Reshaping a minibinder against a PIN domain protein

The target is a PIN domain-containing protein from Candidatus Gottesmanbacteria, or possibly one domain of it. Its binding site is a largely hydrophobic helical surface bordered by a loop.

Target sequence: MISIVDTDALIGLAKPDDPLHARAENIQKRLHDSSARFMLSPTTLAEFSLVGLQRLGVSGVKQTLAVILRSDSIVESVSNGDTRAAFMLYEKQTTKDNSFCDCVVMVLATRLHADCIFSFDQGYTKNGFMLAESFIKKRQ

The starting binder, 70 residues long: MSEEEIRELLESLKRRVREIKDRKFDNEEILVLLWFIFFVLSHAKKKGDEELRKEAKELLDELLDFIASN

All structures and binding changes here come from a computational model, not from measurement. The binder's second helix lies along target residues Pro42 to Leu50 and the loop from Ser71 to Val78, while its third meets target Leu53, Val58 and Lys62. Each variant is built on, and compared with, the best design so far, called the template.

The first variant pairs I30V with D61F. Binder Ile30 rests on target Leu50, and binder Asp61 on target Lys62. Does the pair favour binding or disfavour it?

Prediction: It favours binding, and this becomes the template. Val30 only grazes Leu50, while Phe61 lies against Lys62 and binder Leu64 draws away from that lysine. The ring may suit the lysine's hydrocarbon stem, but neither replacement can be credited alone.

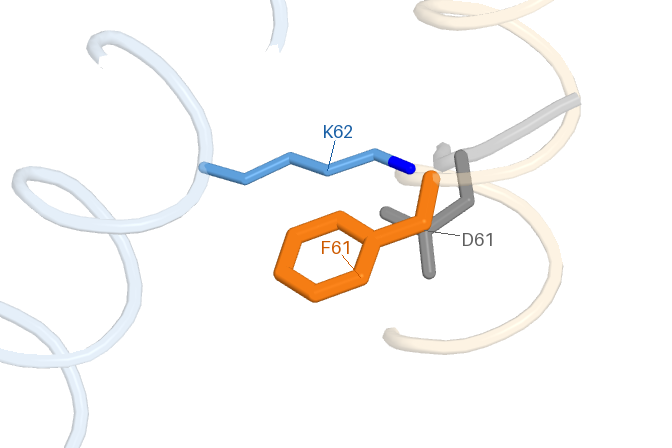
D61F beside target Lys62, with the old side chain gray, the new one orange and target residues blue. In every panel, a dashed line is a polar contact in that particular model; only those that persist from model to model count as bonds in the text.

L34W enlarges binder Leu34, which sits against target Ala46 and Ser49. How should this variant rank in binding?

Prediction: Below the template. No reliable bound arrangement emerges, so there are no contacts to inspect. Tryptophan may be too bulky here.

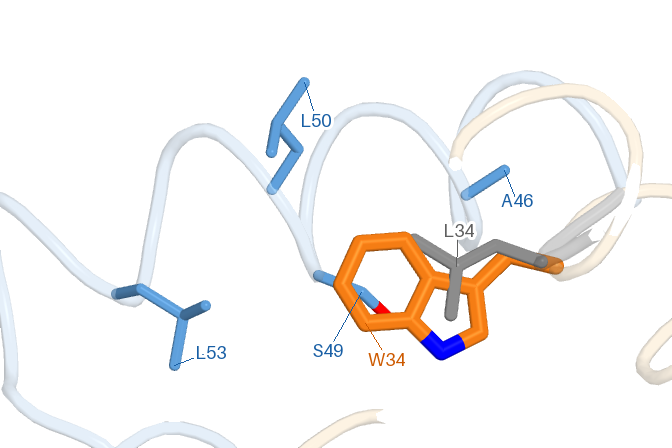
L34W with target Ala46, Ser49, Leu50 and Leu53.

Binder Leu64 now only brushes its target neighbours, including Ser49, Leu53 and Val61. Is L64M likely to reinforce the interaction?

Prediction: No, it likely undermines it. Methionine sits more snugly against those residues, so the contacts do not explain the loss.

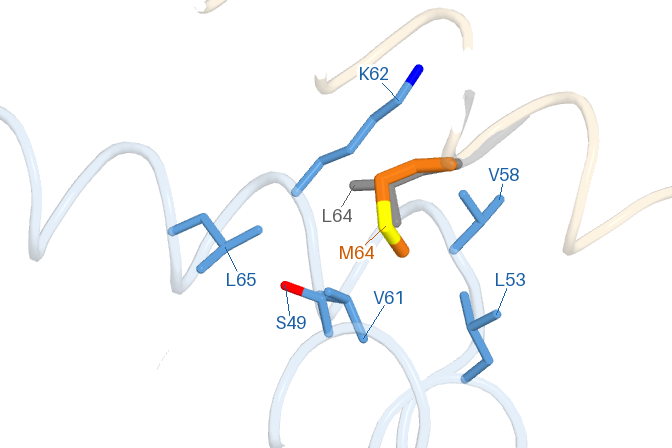
L64M among target Ser49, Leu53, Val58, Val61, Lys62 and Leu65.

On the third helix, binder Asp65 forms a salt bridge with target Lys62. Could D65I weaken the interaction?

Prediction: Yes, it likely weakens it greatly. The binder can no longer be placed with confidence. Isoleucine has no charge to offer the lysine, which probably accounts for the drop.

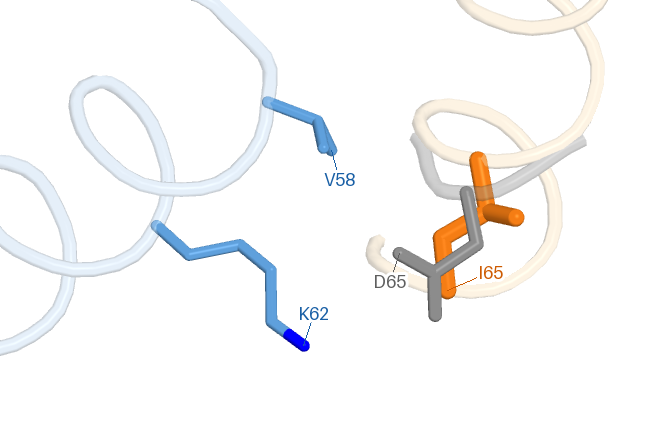
D65I near target Val58 and Lys62.

D65Y swaps the same salt-bridging aspartate for an aromatic ring with a hydroxyl. Were the binder to carry it, how would it fare?

Prediction: Likely far worse than the template, again with no dependable pose. Neither an aliphatic nor an aromatic side chain stands in for aspartate, suggesting that the charge matters.

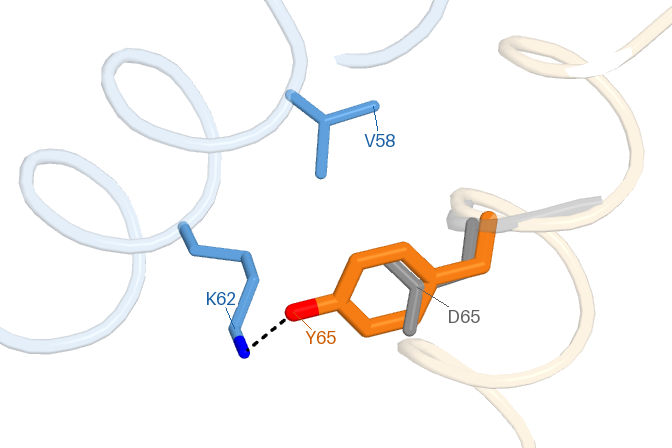
D65Y near target Val58 and Lys62.

Near the binder's C-terminus, Ala68 touches target Val58. Does A68M favour binding or disfavour it?

Prediction: It disfavours binding. Methionine keeps Val58 and also reaches target Leu53. The contacts offer no clear cause, and touching more of the target evidently does not guarantee a better prediction.

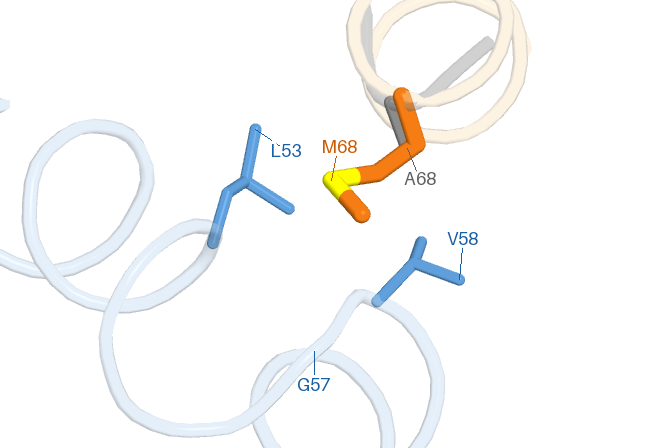
A68M with target Leu53, Gly57 and Val58.

F38E and L64Y come together. Binder Phe38 nestles among target Pro42, Leu45, Ala46 and Leu65, while binder Leu64 lies loosely near target Leu53 and Val61. Where should this variant rank?

Prediction: Far below the template, and its placement on the target is uncertain. Putting a carboxylate into a hydrophobic patch is a plausible cause, though this variant cannot separate the replacements.

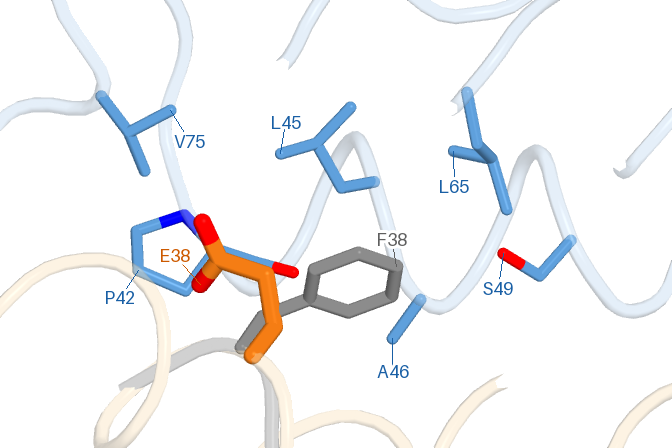
F38E, laid onto the earlier design's pose, with target Pro42, Leu45, Ala46 and Leu65.

At the start of the second helix, binder Asn27 leans on target Leu50. Is N27Y likely to reinforce the interaction?

Prediction: No, it likely leaves it as is, and the template stays. Tyrosine only skims Leu50, and binder Leu34 loses its contact with target Ser49, apparently at little cost.

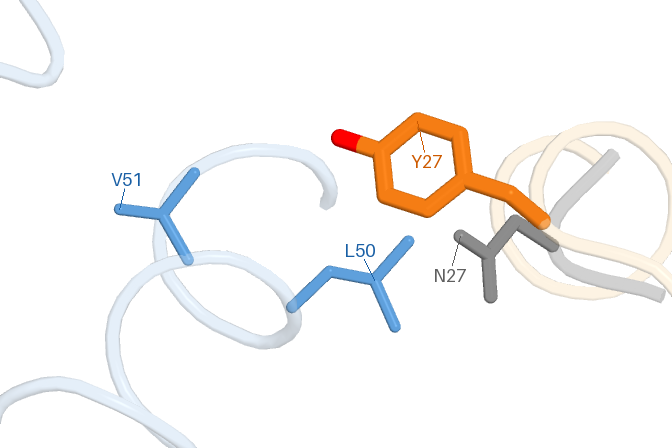
N27Y beside target Leu50 and Val51.

L34F puts a phenyl ring where binder Leu34 meets target Ala46 and Ser49. Could it weaken the interaction?

Prediction: Unlikely; it should strengthen it, and L34F joins the template. Phe34 keeps both neighbours and adds target Leu50, while binder Leu64 settles against target Ser49 and Val61. Phenylalanine seems to fill space that leucine leaves open and tryptophan would overfill.

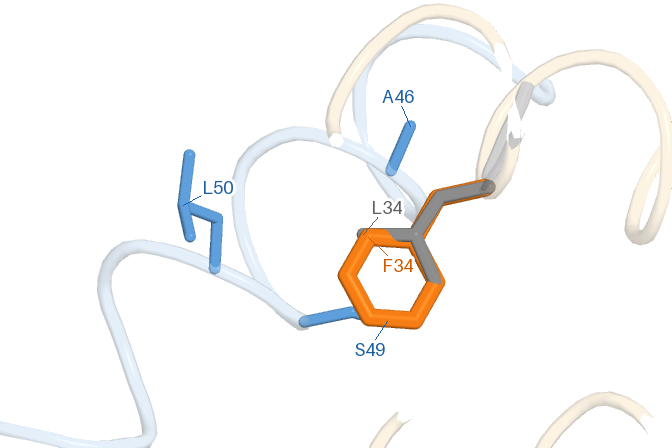
L34F with target Ala46, Ser49 and Leu50.

Binder Leu31 spans target Ala46 and Leu50. How would a binder carrying L31V fare?

Prediction: Likely worse than the template. Valine retains Leu50 but loses Ala46, probably because it is too short to cover both.

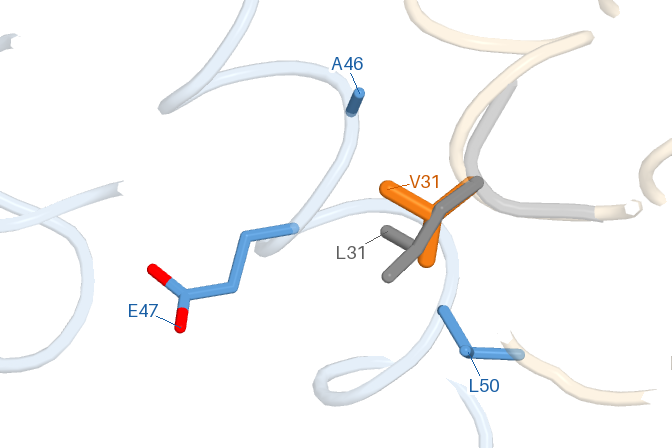
L31V with target Ala46, Glu47 and Leu50.

F38M replaces the binder's ring amid target Pro42, Leu45, Ala46 and Leu65 with a flexible hydrophobic chain. Does this favour binding or disfavour it?

Prediction: It strongly disfavours binding. Met38 keeps the other neighbours but misses Ala46, and binder Leu31 loses target Leu50. Hydrophobicity alone seems insufficient, and the patch may need a broad, rigid ring.

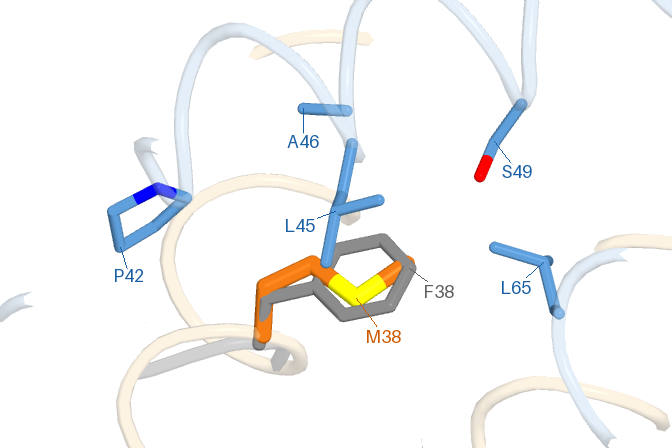
F38M among target Pro42, Leu45, Ala46, Ser49 and Leu65.

Binder Ser42 touches Val75 in the target loop and hydrogen-bonds to its backbone. How should the S42W variant rank?

Prediction: Below the template. Tryptophan still contacts Val75, but the hydrogen bond is gone, and the added bulk apparently does not make up for it.

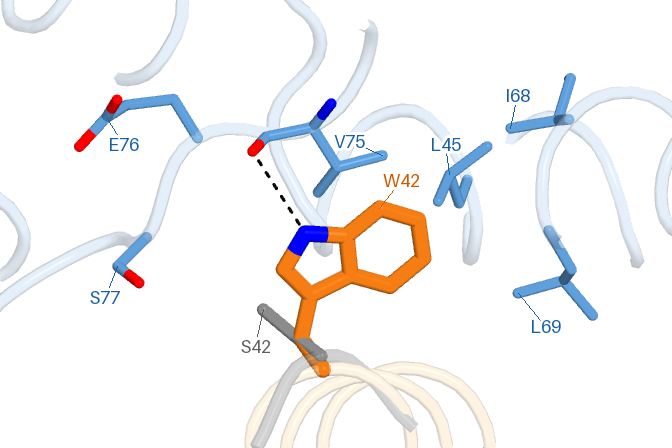
S42W with target Leu45, Ile68, Leu69, Val75, Glu76 and Ser77.

Binder Phe39 makes only glancing contact with target Pro42. Is F39E likely to reinforce the interaction?

Prediction: Yes, likely by a large margin, and this becomes the template. Glu39 lies against target Pro42 and Ser77, hydrogen-bonding to Ser77 and the backbone of target Val78. The gain probably comes from trading an underused ring for a carboxylate that accepts hydrogen bonds from the loop.

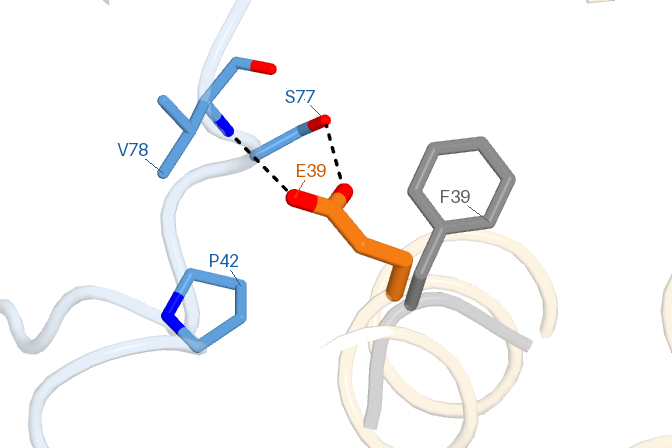
F39E with target Pro42, Ser77 and Val78.

N27D introduces a negative charge where binder Asn27 meets target Leu50. Could it weaken the interaction?

Prediction: Unlikely; it should stay similar, so the template keeps asparagine. Aspartate has nearly the same shape and preserves the contact. With tyrosine also tolerated, this position looks permissive.

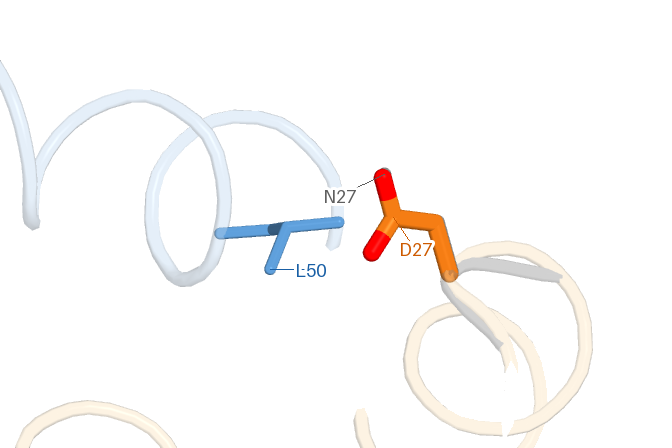
N27D beside target Leu50.

E39D shortens the binder glutamate that bonds to target Ser77 and Val78, while L64I reshapes the binder leucine touching target Ser49, Leu53 and Val61. Were the binder to carry both, how would it fare?

Prediction: Likely far worse than the template. Asp39 loses the hydrogen bonds, and Ile64 trades the leucine's neighbours for target Lys62. Binder Trp35 and Leu60 lose target Pro42 and Leu65 respectively, though binder Ala68 gains target Leu53. Aspartate may be too short to bond with the loop, but either replacement could contribute.

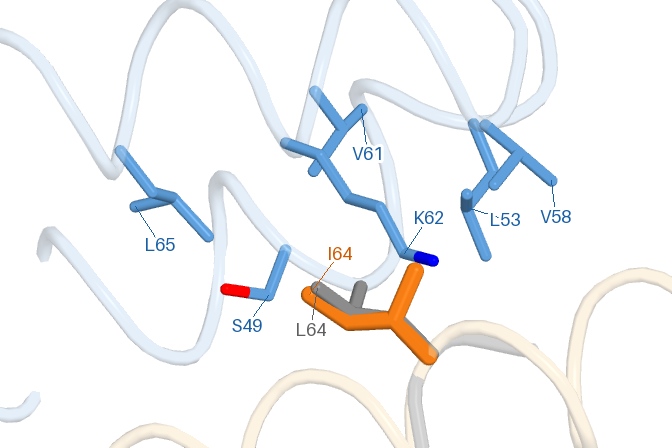
L64I among target Ser49, Leu53, Val58, Val61, Lys62 and Leu65.

L64Y, now alone, places a ring where binder Leu64 meets target Ser49, Leu53 and Val61. Does it favour binding or disfavour it?

Prediction: Neither, it seems, so leucine stays. Tyr64 keeps those neighbours, hydrogen-bonds to Ser49 and adds target Lys62 and Leu65. Target Leu50 gains contact with binder Val30 and Phe34 but loses Asn27, and binder Ser42 bonds to the backbone of target Ser77. Why this brings no gain is unclear. It does hint that F38E drives the earlier paired loss, although the template differs.

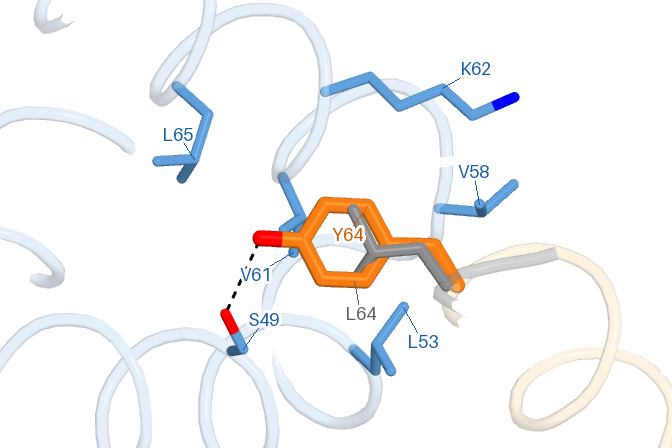
L64Y among target Ser49, Leu53, Val58, Val61, Lys62 and Leu65.

The best design overall carries I30V, L34F, F39E and D61F. Its interface is modelled with confidence, and it is predicted to bind far better than the starting binder.

Its sequence: MSEEEIRELLESLKRRVREIKDRKFDNEEVLVLFWFIFEVLSHAKKKGDEELRKEAKELLFELLDFIASN

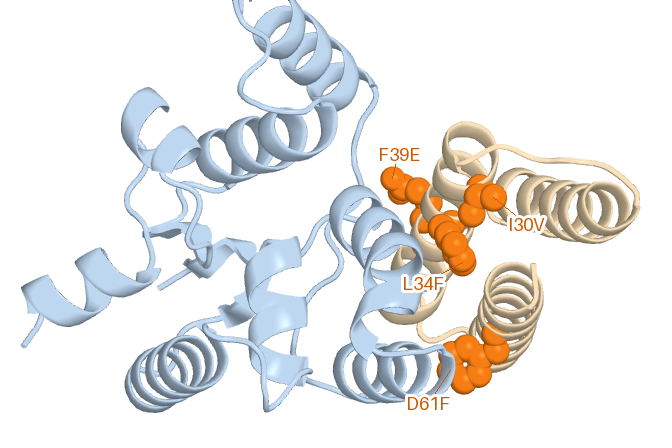
The final complex, with the target pale blue, the binder pale orange and side chains that differ from the start as orange spheres.

Against this target, the predictions favour a closely fitted hydrophobic face on the binder's second helix. Leu31, Phe34 and Phe38 cover the target helix around Ala46, and binder Trp35, never varied, lies on target Pro42, Thr43, Val78 and Phe100. Around that face they favour polar side chains with specific partners: binder Glu39 and Ser42 hydrogen-bonding to the target loop, and binder Asp65 pairing with target Lys62. Binder position 27 is forgiving, and 64 accepts leucine or tyrosine.

The predictions argue against shortening binder Leu31, removing the ring at 38 or the charge at 65, placing tryptophan at 34 or 42, and using methionine at 64 or 68. Matching the target's shape and polar groups appears to count for more than simply adding contacts.